Designing a helical binder for Non-ATPase subunit 9

A surface that mixes exposed hydrocarbon with charged groups poses two chemical problems at once. A binder has to cover the nonpolar side chains, and it has to compensate any polar group that it takes away from water. Our example is a site on Non-ATPase subunit 9 from almond, Prunus dulcis, where leucines and aromatic rings lie among lysines, arginines and glutamates. The binder is an 83-residue miniprotein with three helices.

Target sequence: MSKKKVGLFCLLKWFLNTKVRILAPRKMEVRSLEWYEHNASCCEEKTSELRPIVEYNKRGKGIGQAHSEMQSYIGVLARSRVPLVDMKWSQIPKDIKEQIWEAVDMAFVVGQGGKNSVLASAAKKWKDFKSTLTRHYILPYTNDREKLSQPPETYKFIEKAQWDAFVASRLSKDFESVHSQHAQIRENELENEL

Starting binder sequence: SEAEYRRKKRLAEEYQVQYNIMLDNARRMLGAKDGSPMGRFLDTQKSLMAQFVDNVGDPDKADAILEKMLREVDEMEEYEKAQ

All structures and outcomes here are computed predictions, untested by experiment. Each design is made from the best one so far, called the reference, and is compared with it. Mutations always refer to the binder.

We begin with Y15M, in the binder's first helix. All told, this variant is predicted to bind about as well as the starting design. The tyrosine lies against the target's Phe15, Lys19, Val20 and Leu23, and methionine keeps all of these except Leu23. A flexible nonpolar chain seems able to stand in for the ring, but with nothing gained, the reference stays as it is.

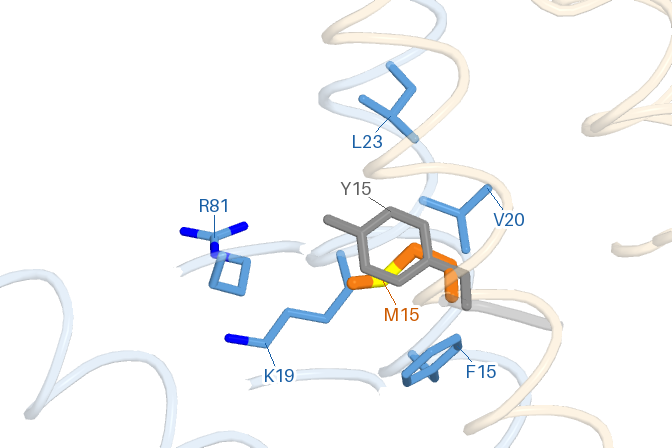
Y15M beside target Phe15, Lys19, Val20 and Leu23, with the old side chain in gray, the new one in orange and target residues in blue. Only one of the repeated predictions is pictured each time, with dashes for its possible hydrogen bonds; some don't hold up in repeat predictions, and the text doesn't count them.

Looking at Q18M, one turn along the helix, the predicted verdict is neutral. Glutamine touches the target's Phe15 and Tyr73 and forms a hydrogen bond with the latter. Methionine gives up that bond, keeps both rings as neighbors and reaches target Met106 and Ala107, while binder Glu14 loses touch with target Leu77. The gains and losses may simply cancel, and the mutation is not kept.

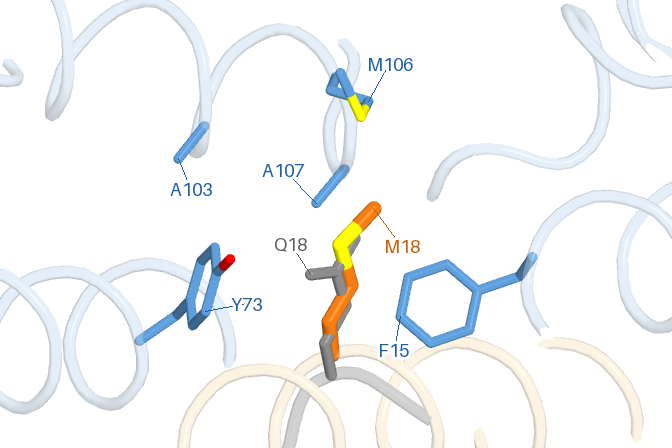
Q18M with target Phe15, Tyr73, Met106 and Ala107.

If R6Y is introduced near the start of the helix, the model expects no real change in binding. Arginine donates a hydrogen bond to the backbone of Lys156, in a target loop. Tyrosine instead rests against Lys156 and Phe157, and binder Val17 loses its contact with target Val76. Trading the polar link for ring contact brings no apparent advantage, so Arg6 remains.

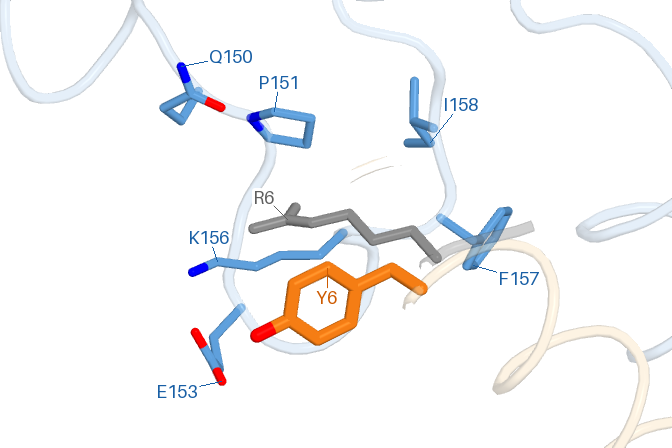
R6Y at the target loop that includes Gln150, Pro151, Lys156 and Phe157.

Relative to the reference, K9L greatly strengthens the predicted association. The lysine has no lasting contact with the target, whereas leucine settles against Lys156 and Phe157 of that same loop. Binder Arg6 also gains hydrogen bonds to target Gln150 and the backbone of Ile158, along with a contact to Pro151. A plausible reading is that leucine covers the aromatic ring and the hydrocarbon stem of the target lysine, steadying the loop where Arg6 can engage it. This design becomes the reference.

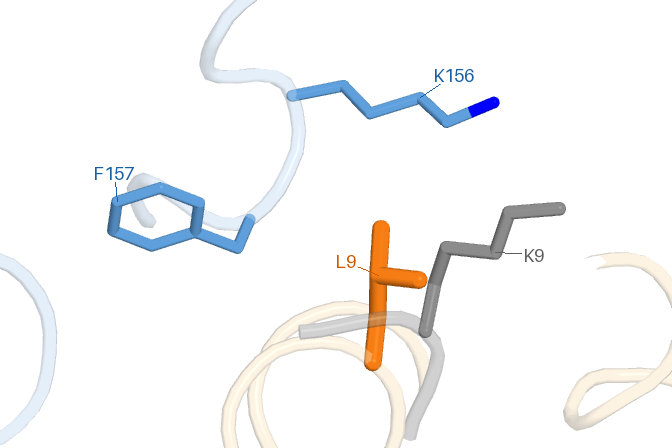
K9L next to target Lys156 and Phe157.

After L9Q, the predicted affinity is lower. Glutamine still reaches target Lys156 but loses Phe157, and the extra contacts of binder Arg6 disappear. New contacts elsewhere, including a salt bridge from binder Asp74 to target Arg31, do not make up the difference. Since both lysine and glutamine fall short of leucine, nonpolar contact with Phe157 is probably what this position needs. Leu9 stays.

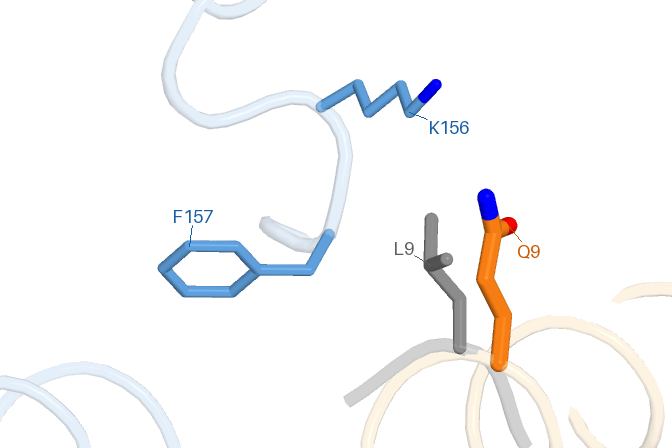
L9Q next to target Lys156 and Phe157.

With R28E, toward the far end of the first helix, the computed affinity is reduced. Arginine lies along the target's Gln65 and forms a salt bridge with its Glu69. Glutamate loses the bridge and only grazes Gln65. It also brings another negative charge to a region where binder Asp24 already sits near Glu69, so repulsion may contribute. The mutation is dropped.

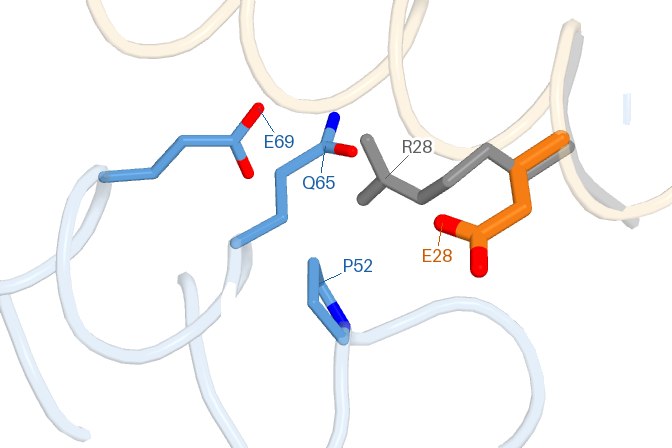
R28E near target Pro52, Gln65 and Glu69.

Next comes D24N, and all told this variant is predicted to bind more strongly. Aspartate holds its carboxylate close to that of the target's Glu69. Asparagine is nearly the same shape, but its neutral amide can donate a hydrogen bond, and it makes one to Glu69. Binder Arg28 also gains a hydrogen bond to target Gln65. The likely benefit is that a repulsion becomes an attraction with almost no change in bulk. This is the new reference, carrying K9L+D24N.

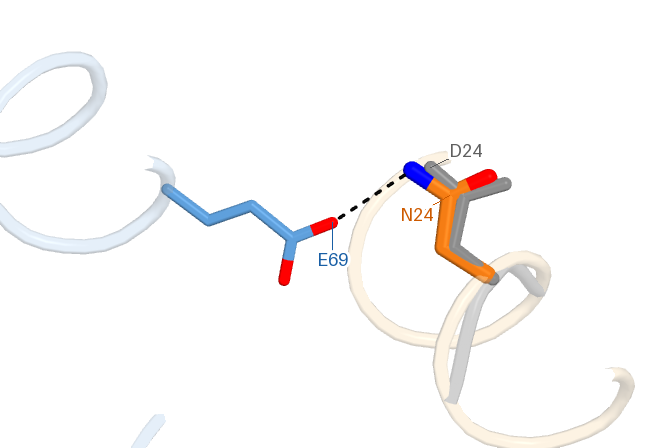
D24N facing target Glu69.

Looking at E13L+Y15M+V17A+Q18A, all in the first helix, the predicted verdict is favorable. Leu13 makes firm contact with the target's Phe157, which glutamate only brushes. Met15 again keeps target Phe15, Lys19 and Val20 while losing Leu23. The alanines retain their predecessors' partners on the target: Tyr73 and Val76 for position 17, Phe15 and Tyr73 for position 18. Binder Arg10 gains contact with target Glu159 and loses a hydrogen bond to the backbone of Ser80.

Better coverage of Phe157 could explain the gain, as could alanine's strong tendency to form helix. Y15M was neutral alone in an earlier background and the other mutations are never isolated, so none can take the credit. All four pass into the reference.

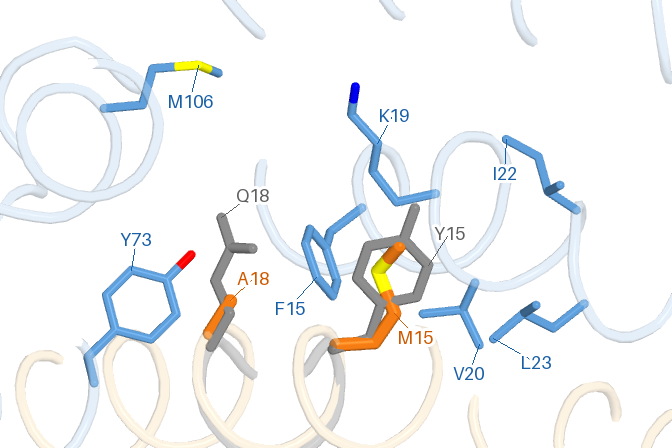
Y15M+Q18A, two of the four mutations, with target Phe15, Lys19, Val20, Leu23 and Tyr73.

If M15Q is now introduced, predicted binding stays about the same. Glutamine keeps the target's Phe15 and Lys19 but loses Val20, and binder Arg10 loses its salt bridge to target Glu159. Tyrosine, methionine and glutamine all serve at position 15, which suggests that it is tolerant despite lying in the interface. The reference keeps methionine.

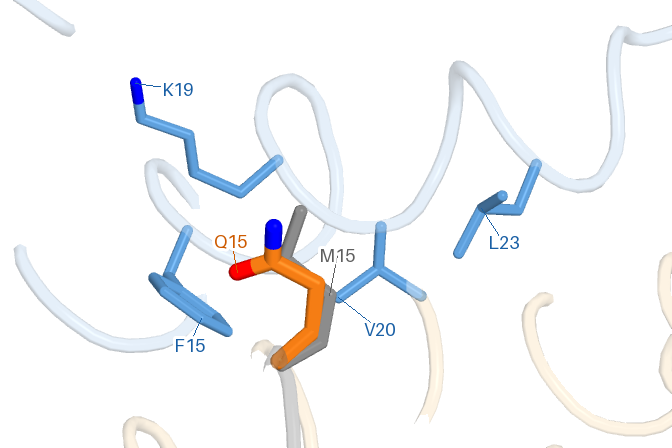
M15Q with target Phe15, Lys19, Val20 and Leu23.

Relative to the reference, R28H leaves the modelled association essentially unaltered. Arginine's hydrogen bond to target Gln65 and salt bridge to Glu69 both go, and histidine finds no stable partner. This sharpens our reading of R28E. The bridge appears dispensable, at least with Asn24 present, so the earlier penalty may owe more to the added negative charge than to the missing arginine. Arg28 is retained.

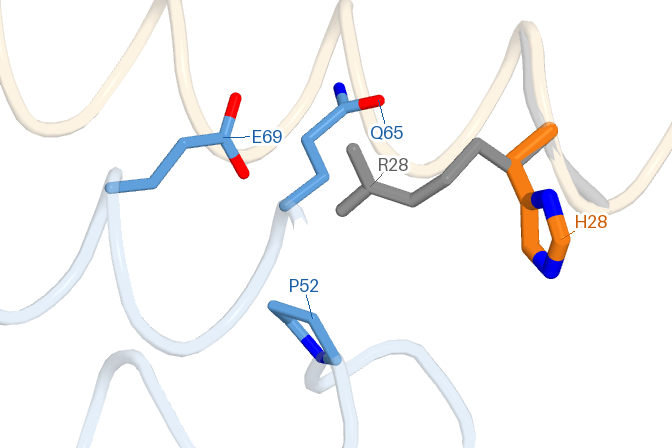
R28H near target Pro52, Gln65 and Glu69.

After A12G, the predicted affinity is about the same. Alanine makes only glancing contact with the target's Leu23, and so does glycine. The methyl group seems to contribute little to the interface. Glycine generally destabilizes a helix, though no cost shows here, and the reference is unchanged.

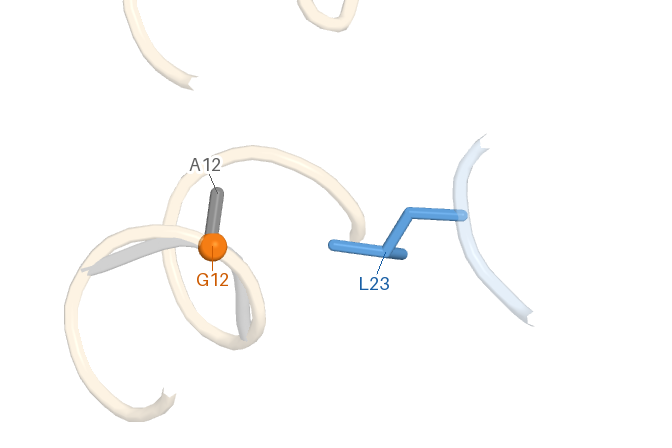
A12G beside target Leu23.

With M76A, in the third helix, the computed affinity is effectively unchanged. Alanine still touches the target's Phe9, as methionine does. Binder Met38 gains a contact with target Lys5, while binder Val73 loses one with target Leu12. Several other binder residues surround Phe9, which may be why the long side chain can be spared. The mutation is not adopted.

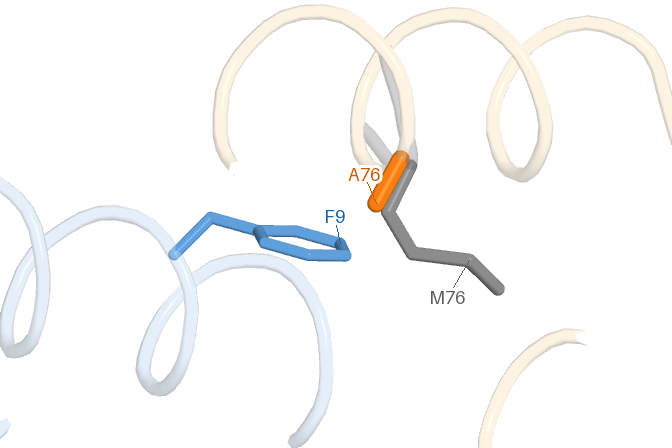
M76A beside target Phe9.

Back in the first helix we have R10Q, and all told this variant is predicted to bind much like the reference. Arginine touches the target's Ser80, Phe157 and Glu159, with a hydrogen bond to the backbone of Phe157 and a salt bridge to Glu159. Glutamine preserves only the Phe157 interactions, including the backbone bond. Those appear to be enough without the charge pair. Arg10 stays.

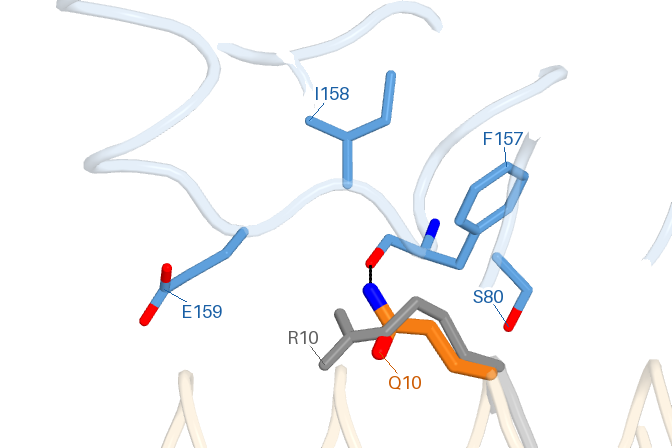
R10Q with target Ser80, Phe157, Ile158 and Glu159.

Looking at R10L+R28Y+Q45F+M49I, the predicted verdict is strongly unfavorable. Leu10 touches the target's Ser80 and Phe157 but can form neither the backbone hydrogen bond nor the salt bridge. Tyr28 has no lasting contact in place of arginine's links to target Gln65 and Glu69. In the second helix, Phe45 presses against target Leu12 and Leu16, where glutamine only skims Leu16, and Ile49 loses methionine's faint contacts with Leu16 and Val20. Binder Glu14, Met15 and Ala18 each lose a contact too.

The missing backbone bond is one suspect, since the tolerated R10Q keeps it. Another is that the bulky Phe45 shifts how the helices sit on the target. These causes cannot be separated, and the whole set is discarded.

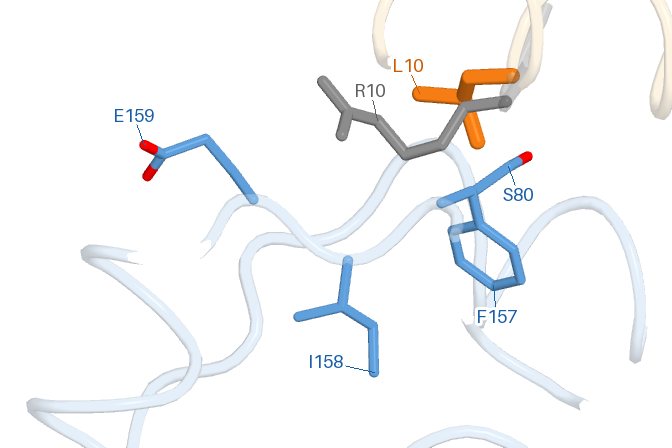
R10L, one of the four mutations, with target Ser80, Phe157, Ile158 and Glu159.

If L13M+L23N+A62V+E77R is introduced, the prediction is for little change in binding. Met13 holds the target's Phe157 as leucine does, while Asn23 gives up the contact with target Leu12. In the third helix, Val62 firms up a marginal contact with target Ala24. Arg77 stays against target Phe9 but replaces a salt bridge to Lys13 with a like-charge encounter. The contacts do not fully explain why these losses are tolerated, and opposing effects may be hidden within the set. None of it is carried forward.

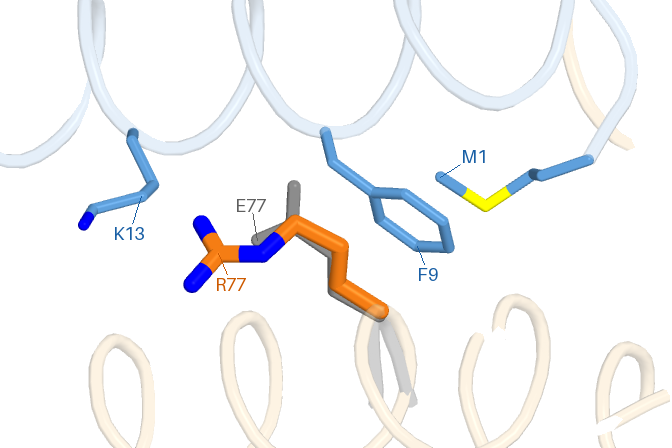
E77R, one of the four mutations, with target Met1, Phe9 and Lys13.

Relative to the reference, N25Y in the first helix makes no appreciable difference to the predicted association. Asparagine forms a hydrogen bond with the backbone of the target's Leu50 and touches Pro52. Tyrosine gives up the bond and spreads across Leu50, Arg51 and Pro52. As with R6Y, ring contact seems to replace a backbone bond at about equal value, and Asn25 remains.

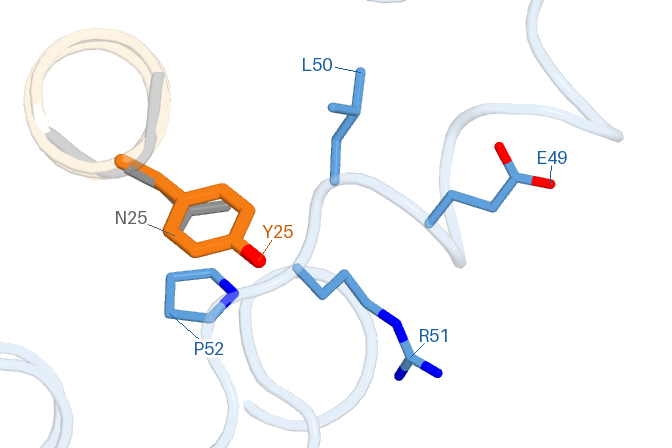
N25Y against target Leu50, Arg51 and Pro52.

The best design overall carries K9L+E13L+Y15M+V17A+Q18A+D24N. It is predicted to bind far better than the starting design, and its interface is modelled with confidence.

Final binder sequence: SEAEYRRKLRLALEMQAAYNIMLNNARRMLGAKDGSPMGRFLDTQKSLMAQFVDNVGDPDKADAILEKMLREVDEMEEYEKAQ

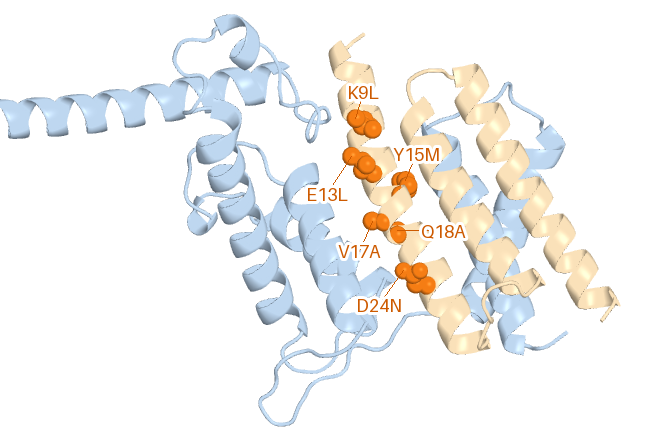
The final complex, with the target in pale blue, the binder in pale orange and the side chains that differ from the start as orange spheres.

What, then, does this target want? The predictions most clearly favor a nonpolar side chain, leucine rather than lysine or glutamine, at binder position 9, against the target's Lys156 and Phe157. Leucine or methionine at 13 meets the same ring, while Arg6 and either arginine or glutamine at 10 supply hydrogen bonds to the loop's backbone. Near target Glu69, the predictions favor a neutral hydrogen-bond donor at 24 and disfavor acidic residues at 24 and 28. Alanine suffices at 17 and 18, and positions 12, 15, 25 and 76 accept the substitutions tried.

The rest of the modelled interface is largely inherited and little tested. Binder Tyr19, Met22, Phe41, Phe52, Leu66, Leu70 and Val73 cover the nonpolar face running from target Phe9 to Leu23, and acidic residues of the third helix pair with target Lys5, Lys13 and Arg21. The predictions give no support to adding hydrocarbon indiscriminately, since the set that makes positions 10, 28 and 45 more hydrophobic while altering 49 fares much worse. They favor nonpolar contact placed at Phe157 and no negative charge facing Glu69.